# Reading a nanobody interface on VapC, one replacement at a time

The surface in question is a greasy hollow with charged edges. On the target, Ile15, Val16, Leu17, Ala24, Phe27 and Val61 supply nonpolar side chains, largely from helices. Arg14, Asp28, Arg54 and Glu55 bring charge, while Gly18, His19, Leu57 and Pro58 lie in loops beside them. The target is the ribonuclease VapC from Actinomycetes, the toxin half of a toxin-antitoxin pair.

Target, VapC: MVTYYYLDSSVAVRIVLGHSSSAAQWFDSTTGRDDDRVVSSRILRTEITRVLRRESLPVTVRDQVLDYVDTIPLDHAVLQEAEAIIPHIRTLDAIHLASALRSGLEDLAVVTHDTTMKSVAAAIGFRITDPVG

The binder is a nanobody, a single antibody domain that reaches its target mainly through three loops, CDR1 to CDR3. Residues are numbered sequentially along each chain shown, not by an antibody scheme.

Starting binder: QVQLQESGGGLVQPGGSLRLSCAASGDISSVHRVGWYRQAPGHQRELVAVKLLGWIKGYTESVKGRFTISRDNARKMVYLQMNSLKPEDTAVYYCNAKASENGDPDSPSTDYWGQGTQVTVSS

Predicted starting complex, target first:
């Protein structure tokens, strides 16, 4: 049985920038197991790229994370789902949750360090994990 | 406070190799990023290589495939292995460590720098 982990930007950015050793260890161990898959929205690549440019880091650093993340396409249906989320949440976070919802994956946990995302994702019925702590 | 001391620079022929070392002292517990920068006369300081936590490394395009950054946490050392050196690699090389408060990507960070070591690639 495969367990899916939906990776949001709050965790991914901390991995990429080296701000959380526990998140990096979680990512390395999880992506090294056949029973686990990490997924995220296509928007994650844009978010990581903008962060790397802000930090004046080589953009190719993103590949060392994103090569191990299966991408859910960002389309009109995902955007409509994001608009329908009733609790207040930032636009990009709503897109992430909508992507998770539309994935149709039964054994999926949302991986986030953002307290608002934790609250909204739990209210929708997702399992939550926070490898940052 | 973090103190950084580079060593290993020198004169080398084109195609040669050098290994730069950077010894860190002080409280390195908040250091999340280490790197090497270089500055040639008349140029701005540029990133050469960066190492973050875990497996993540970044290189400027001109050194990719020739230079390797590594970190020995037990010895508080950062290294830059430089292979296939070219005259355009001639510069002063600086070790850098970046520390952040609370591990927050949006919080201010402090940069620490060494005094630099000269690398000269010439026949």

In the starting model, the binder's Trp55 (CDR2) fills the greasy hollow, touching target Ile15, Ala24, Phe27 and Asp28. Ile56 and Leu52 add nonpolar contacts beside it, and Leu53 rests on Gly18 and Ser21. From CDR1, His32 and Arg33 meet the loops. From CDR3, Pro105 sits against Val13, Arg14 and His19, and Asp104 forms a salt bridge with Arg14.

Structures and outcomes alike are computed: each effect comes from comparing a structure prediction model's interface scores, not from an experiment. Each mutant is compared with the reference, the best design so far, which at first is the starting binder.

## 1. Proline 105 to glutamine

Carrying proline 105 to glutamine, the binder is predicted to be severely impaired in binding relative to the reference, which stays as it was. In the reference, this CDR3 proline packs against the target's Val13, Arg14 and His19. The mutant yields no reliable placement, so its new contacts can't be read. A likely reason is that glutamine gives up a compact nonpolar surface for a flexible polar one.

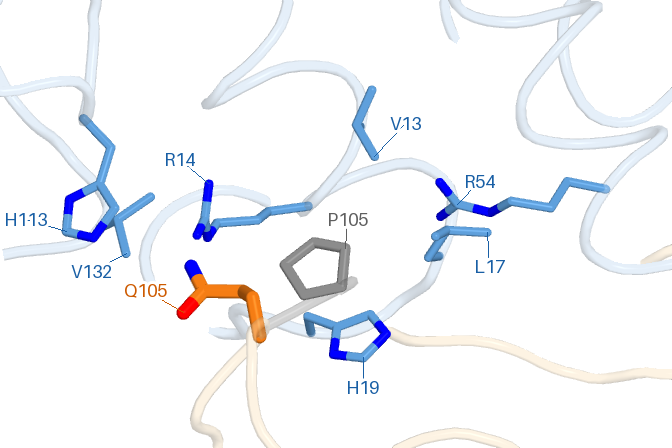
Proline 105 to glutamine, laid onto the earlier design's pose, with the old side chain gray, the new one orange and target residues including Val13, Arg14 and His19 blue. Here and below, any dashes link polar atoms that lie close in one sampled model; a bond that most other predictions lack is treated as absent in the text.

## 2. Glycine 103 to arginine

For the binder carrying glycine 103 to arginine, association with the target is predicted to be on par with the reference, which is kept. Glycine 103, in CDR3, only grazes target Arg14 and His19. Arginine packs against His19 and adds a hydrogen bond to it from its own backbone. These gains may be offset by bringing a second positive charge near Arg14.

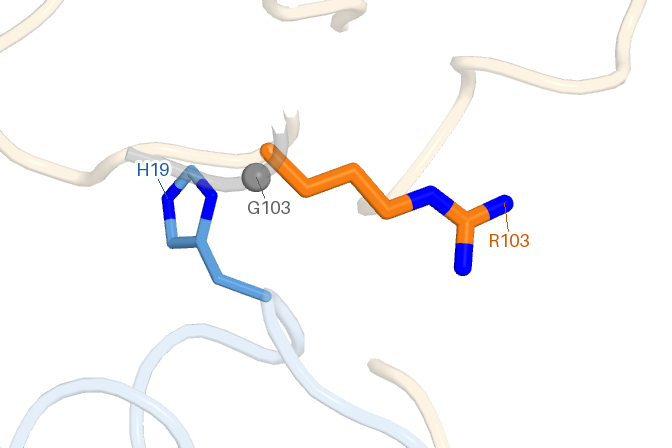
Glycine 103 to arginine, beside target His19.

## 3. Tryptophan 55 to valine

When tryptophan 55 to valine is modeled, the complex is predicted to be plainly destabilized, and the reference is unchanged. Tryptophan 55 is the CDR2 residue in the greasy hollow, where it touches Ile15, Ala24, Phe27 and Asp28 and its side chain hydrogen-bonds to the backbone of Gln64. The valine model has no dependable pose. Valine is nonpolar too, but probably too small to cover the same area, and it can't form a side-chain hydrogen bond.

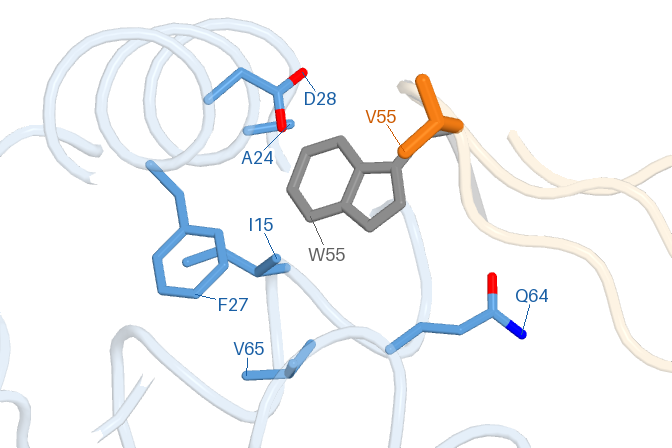
Tryptophan 55 to valine, with target residues including Ile15, Ala24, Phe27 and Gln64.

## 4. Lysine 57 to leucine

Introduced into this binder, lysine 57 to leucine is predicted to be a severe setback for binding, and it is not carried forward. Lysine 57, in CDR2, reaches target Gln64 through a backbone hydrogen bond; its side chain has no listed contact. The mutant's pose is uncertain. Since leucine also has a backbone, the contacts alone don't explain the size of the loss.

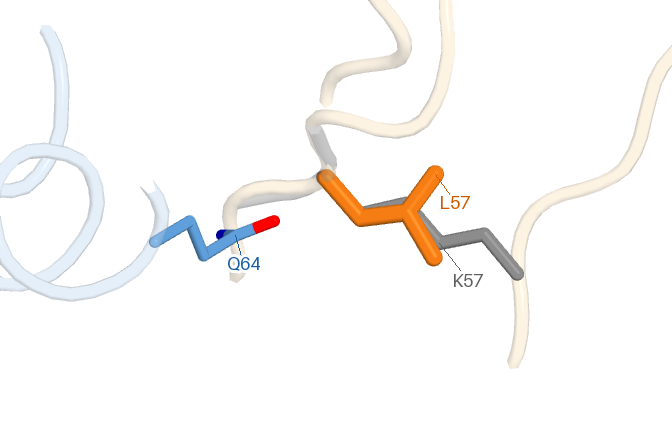
Lysine 57 to leucine, near target Gln64.

## 5. Arginine 33 to tyrosine

Carrying arginine 33 to tyrosine, the binder is predicted to form a much weaker interaction with the target than the reference does, so the reference stands. Arginine 33, in CDR1, packs on target Leu57, close to the acidic Glu55. The tyrosine version has no trustworthy pose. One plausible reason is the loss of a positive charge near that glutamate.

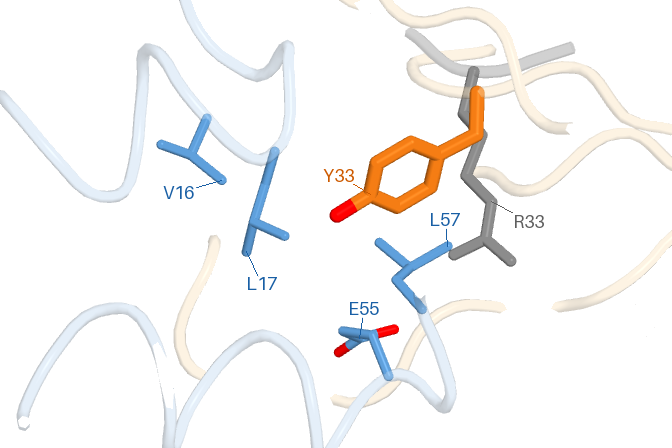
Arginine 33 to tyrosine, with target Val16, Leu17, Glu55 and Leu57.

## 6. Tyrosine 59 to histidine

Carrying tyrosine 59 to histidine, the binder is predicted to be unchanged in binding relative to the reference, which stays in place. Tyrosine 59 lies at the edge of the CDR2 contact, and it and histidine alike only graze target Pro58. Elsewhere, the side chain of the binder's His32 gains a hydrogen bond to the backbone of target Leu17, with no visible benefit overall. A light contact made by one ring is simply replaced by a light contact made by another.

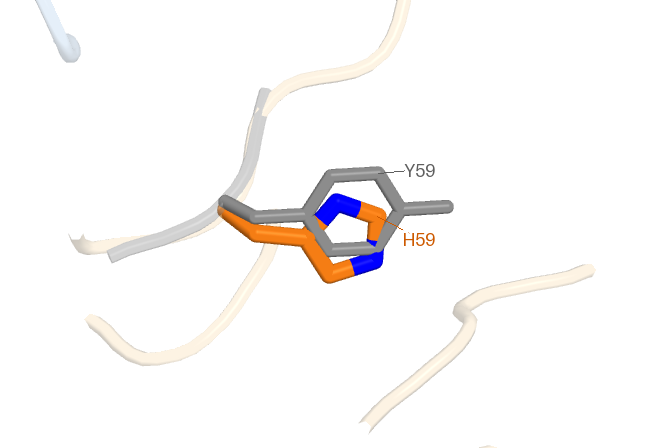
Tyrosine 59 to histidine, with no target residue close enough to be drawn.

## 7. Asparagine 102 to threonine

For the binder carrying asparagine 102 to threonine, association with the target is predicted to be plainly favored over the reference, and this mutant becomes the new reference. Neither side chain has a steady contact with the target, so any effect is indirect. Two hydrogen bonds appear nearby: His32's side chain to the backbone of Leu17, and Pro105's backbone to target Arg54. The first also appeared in the previous mutant without a gain, so it is unlikely to be the whole explanation.

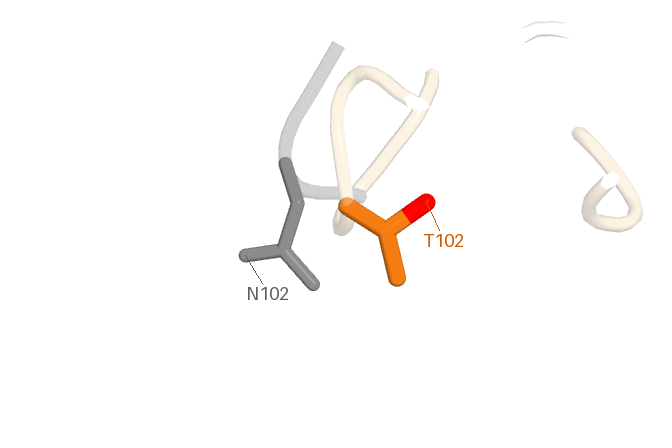
Asparagine 102 to threonine, with no target residue close enough to be drawn.

## 8. Glycine 103 to aspartate

When glycine 103 to aspartate is modeled on the new reference, the complex is predicted to be unaffected, and the replacement is not kept. Aspartate turns glycine's faint touch on Arg14 and His19 into a salt bridge with Arg14, plus a backbone hydrogen bond to the same residue. The charges match well, yet no gain follows. Perhaps the new bond adds little because the binder's Asp104 already offers negative charge nearby.

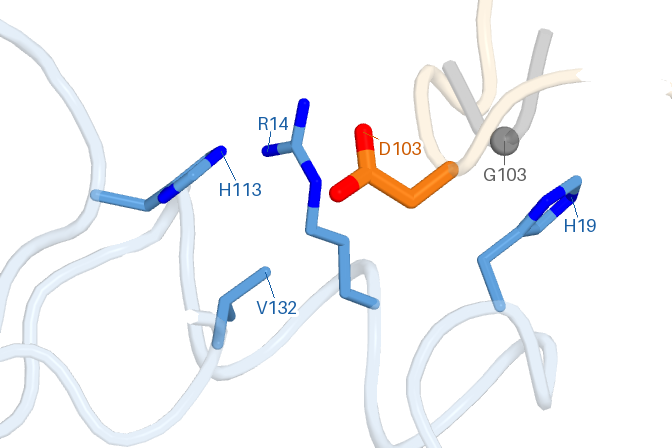
Glycine 103 to aspartate, with target Arg14, His19, His113 and Val132.

## 9. Tyrosine 59 to asparagine

Introduced into this binder, tyrosine 59 to asparagine is predicted to be a plain setback for binding, and the reference remains. As with histidine, the new side chain only grazes target Pro58. This time the binder's Trp55 also loses its contact with Ile15 in the hollow. Histidine keeps a ring here and asparagine doesn't, which may be why only asparagine costs binding.

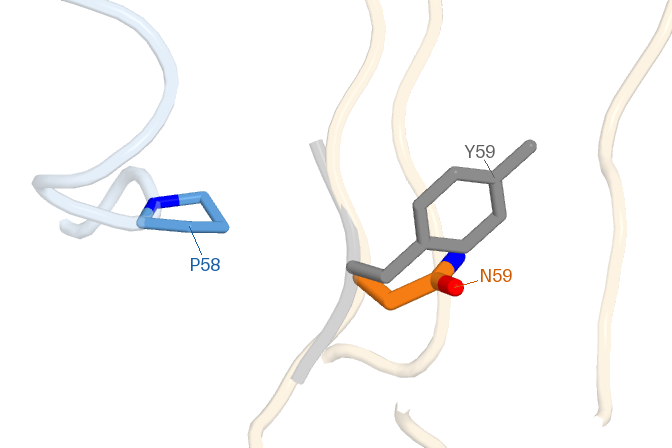
Tyrosine 59 to asparagine, near target Pro58.

## 10. Proline 105 to aspartate

Carrying proline 105 to aspartate, the binder is predicted to form a far weaker interaction with the target than the reference does, and the reference is kept. Proline 105 still packs on Val13, Arg14 and His19, and its backbone now hydrogen-bonds to Arg54. Negative charge might seem welcome near two arginines, but the mutant has no dependable pose. Like glutamine before it, aspartate lacks proline's nonpolar surface, the likeliest common cause.

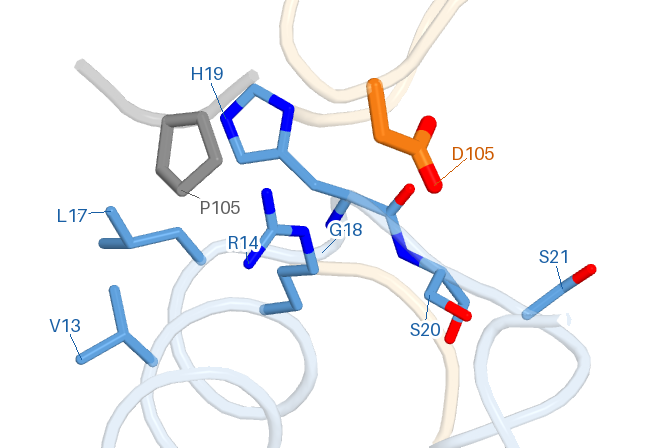
Proline 105 to aspartate, laid onto the earlier design's pose, with target residues including Val13, Arg14 and His19.

## 11. Isoleucine 56 to threonine

Carrying isoleucine 56 to threonine, the binder is predicted to be severely impaired in binding relative to the reference, which does not change. In CDR2, isoleucine 56 packs on target Ile15; threonine shifts to Val61 instead. The neighbors suffer as well: Trp55 loses Ala24 and its hydrogen bond to the backbone of Gln64, and His32 loses Gly18. Threonine's polar hydroxyl probably suits this greasy patch poorly.

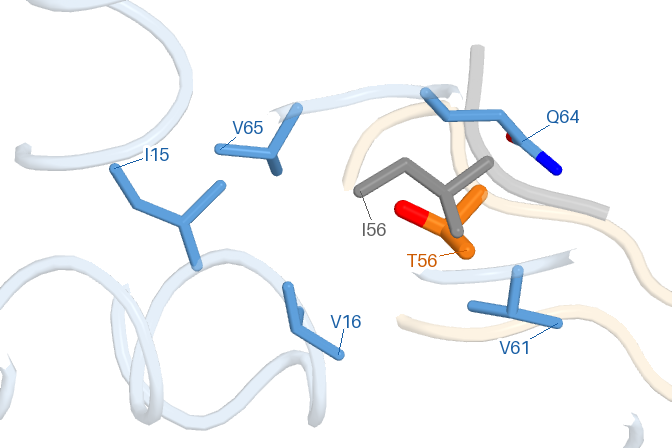
Isoleucine 56 to threonine, with target Ile15, Val16, Val61, Gln64 and Val65.

## 12. Lysine 57 to histidine, glycine 103 to tyrosine, aspartate 106 to serine

For the binder carrying lysine 57 to histidine, glycine 103 to tyrosine and aspartate 106 to serine, association with the target is predicted to be strongly disfavored relative to the reference, which stays. Histidine 57 keeps the backbone hydrogen bond to Gln64. Tyrosine 103 gains contacts with His19 and Ser20 and a backbone hydrogen bond to Arg14. Serine 106, however, loses the salt bridge that aspartate makes with target Arg54. That lost charge pairing is a reasonable suspect, but the three replacements can't be separated.

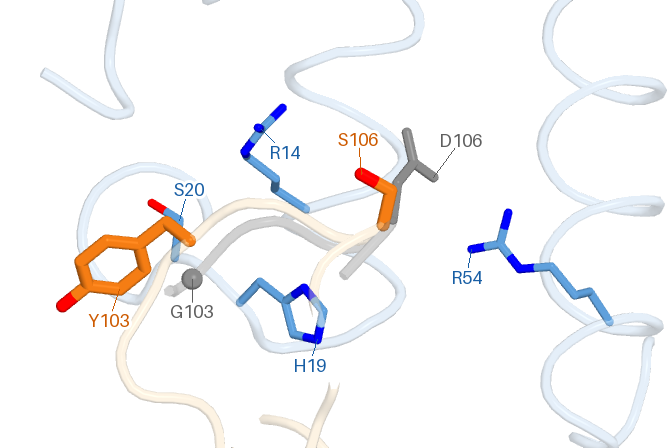
Glycine 103 to tyrosine and aspartate 106 to serine, with target Arg14, His19, Ser20 and Arg54.

## 13. Isoleucine 56 to proline

When isoleucine 56 to proline is modeled, the complex is predicted to be strongly stabilized, and the mutant becomes the reference. Proline keeps the contact with target Ile15. Around it, Arg33's side chain gains a hydrogen bond to the backbone of Glu55, while Trp55 trades its bond to the backbone of Gln64 for one to that of Ala24 and leaves Asp28. Unlike threonine, proline is nonpolar, and its rigidity may help hold the loop in a suitable shape.

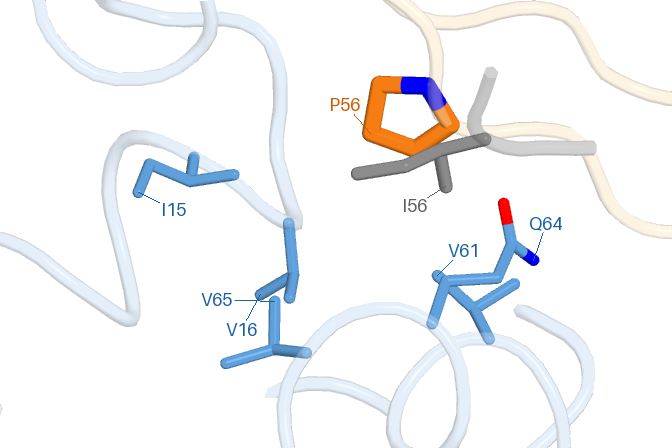
Isoleucine 56 to proline, with target Ile15, Val16, Val61, Gln64 and Val65.

## 14. Leucine 53 to valine

Introduced into this binder, leucine 53 to valine is predicted to be a neutral change for binding, and it is not adopted. Leucine 53, in CDR2, packs on target Gly18 and Ser21, and valine touches the same two residues. One modest nonpolar side chain seems able to stand in for another.

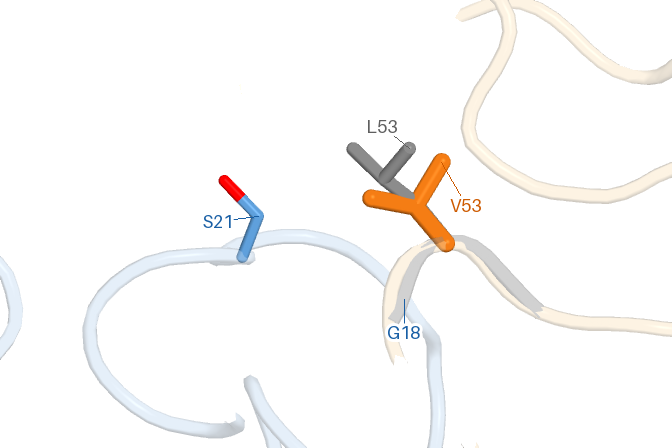
Leucine 53 to valine, with target Gly18 and Ser21.

## 15. Leucine 53 to isoleucine

Carrying leucine 53 to isoleucine, the binder is predicted to form a plainly weaker interaction with the target than the reference does, so leucine stays. Isoleucine also packs on Gly18 and Ser21, just as leucine and valine do. The contacts don't explain the loss.

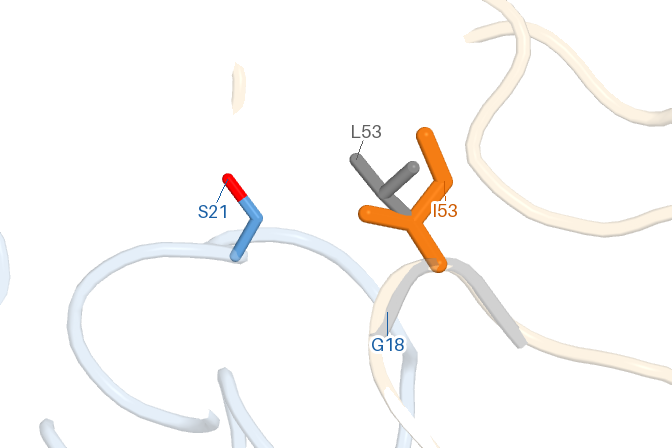
Leucine 53 to isoleucine, with target Gly18 and Ser21.

## 16. Leucine 52 to methionine, glycine 103 to aspartate, serine 109 to glutamine

Carrying leucine 52 to methionine, glycine 103 to aspartate and serine 109 to glutamine, the binder is predicted to be plainly improved in binding relative to the reference, and all three are carried forward. Methionine 52 touches Val16 and Val61 as well as leucine's partners, Leu17 and Gly18. Aspartate 103 again pairs with Arg14 and now also hydrogen-bonds to His113, while glutamine 109 only brushes His19. Arg33 gains a salt bridge with Glu55 in place of its backbone bond, though Pro105 loses its bond to Arg54. Methionine's wider nonpolar contact may contribute, but no single replacement can claim the gain.

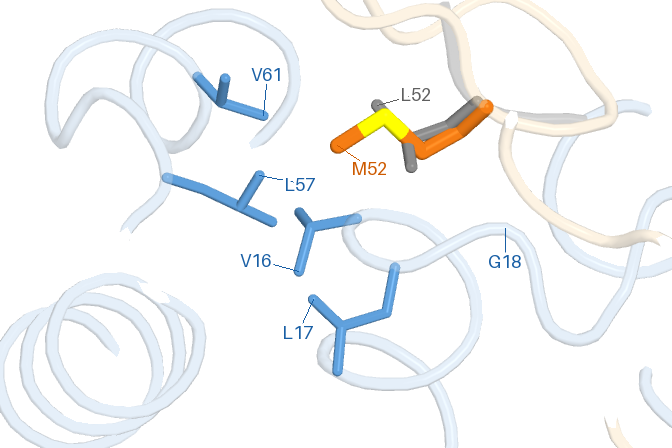
Leucine 52 to methionine, with target Val16, Leu17, Gly18, Leu57 and Val61.

## 17. Glycine 58 to histidine

For the binder carrying glycine 58 to histidine, association with the target is predicted to be strongly disfavored relative to the reference, which is retained. Glycine 58, in CDR2, barely meets target Pro58 and Val61, whereas histidine packs on both. The price appears nearby: Arg33 loses its salt bridge with Glu55, Leu47 loses Leu57 and Met52 loses Val16. The added bulk probably disturbs neighbors that matter more.

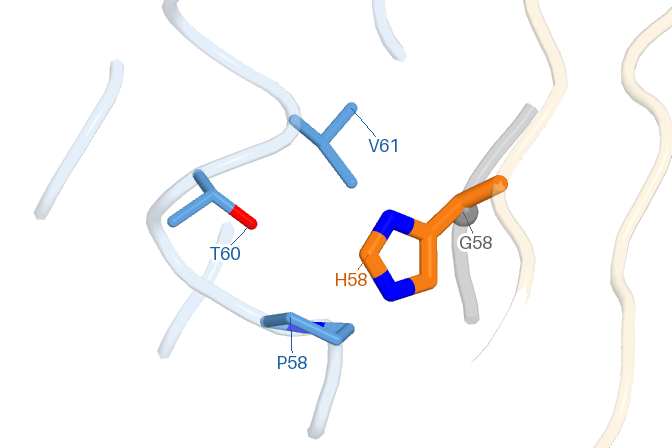
Glycine 58 to histidine, with target Pro58, Thr60 and Val61.

## 18. Histidine 32 to isoleucine, arginine 33 to alanine, tryptophan 55 to tyrosine

When histidine 32 to isoleucine, arginine 33 to alanine and tryptophan 55 to tyrosine are modeled together, the complex is predicted to be strongly destabilized, and the reference is unchanged. Isoleucine 32 loses the hydrogen bond to Leu17's backbone and the packing on His19. Alanine 33 loses the salt bridge with Glu55. Tyrosine 55 still reaches Ile15 and Ala24 and bonds to Asp28, but gives up Phe27. The lost polar and charged partners probably matter, though their shares can't be told apart.

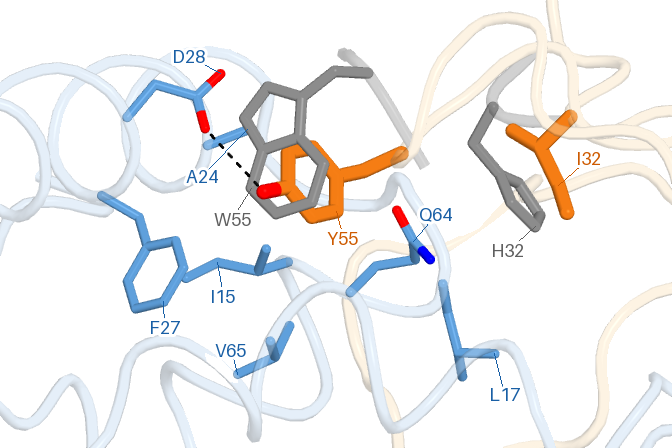
Tryptophan 55 to tyrosine and histidine 32 to isoleucine, with target residues including Ile15, Leu17, Ala24, Phe27 and Asp28.

## The best design and what this target wants

The best design is the mutant from section 16. It carries threonine 102, proline 56, methionine 52, aspartate 103 and glutamine 109, and is predicted to bind far better than the starting binder.

Final binder: QVQLQESGGGLVQPGGSLRLSCAASGDISSVHRVGWYRQAPGHQRELVAVKMLGWPKGYTESVKGRFTISRDNARKMVYLQMNSLKPEDTAVYYCNAKASETDDPDSPQTDYWGQGTQVTVSS

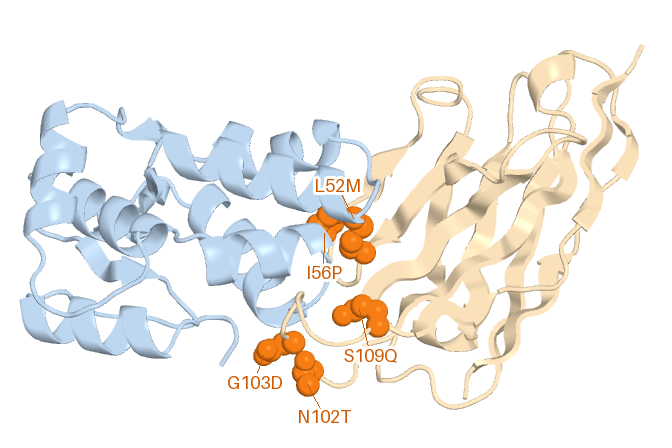
The whole final complex, with the target pale blue, the binder pale orange and the side chains that differ from the start shown as orange spheres.

The predictions favor a large aromatic at binder position 55, set in the hollow around target Ile15, Ala24 and Phe27. Valine fails there, and tyrosine appears only within a losing trio. Position 56 wants a nonpolar side chain, with proline well ahead of isoleucine and threonine far behind. Leucine or valine serves at 53, while isoleucine does worse for no visible reason. Methionine at 52 looks promising but was tested only in company.

At the charged rim, the predictions favor keeping arginine 33 near target Glu55 and aspartate 106 opposite Arg54, although the evidence for 106 comes from a combined mutant. Aspartate at 103 pairs with Arg14, yet alone it is neutral. Proline 105 should stay, since both polar replacements are costly.

Some positions matter without an obvious contact. Threonine at 102 helps indirectly, lysine 57 is best left alone, glycine 58 should stay small, and position 59 seems to prefer a ring. The broad caution is to avoid polar groups in the greasy patch and bulk beside it, and not to judge a replacement by its new contacts alone.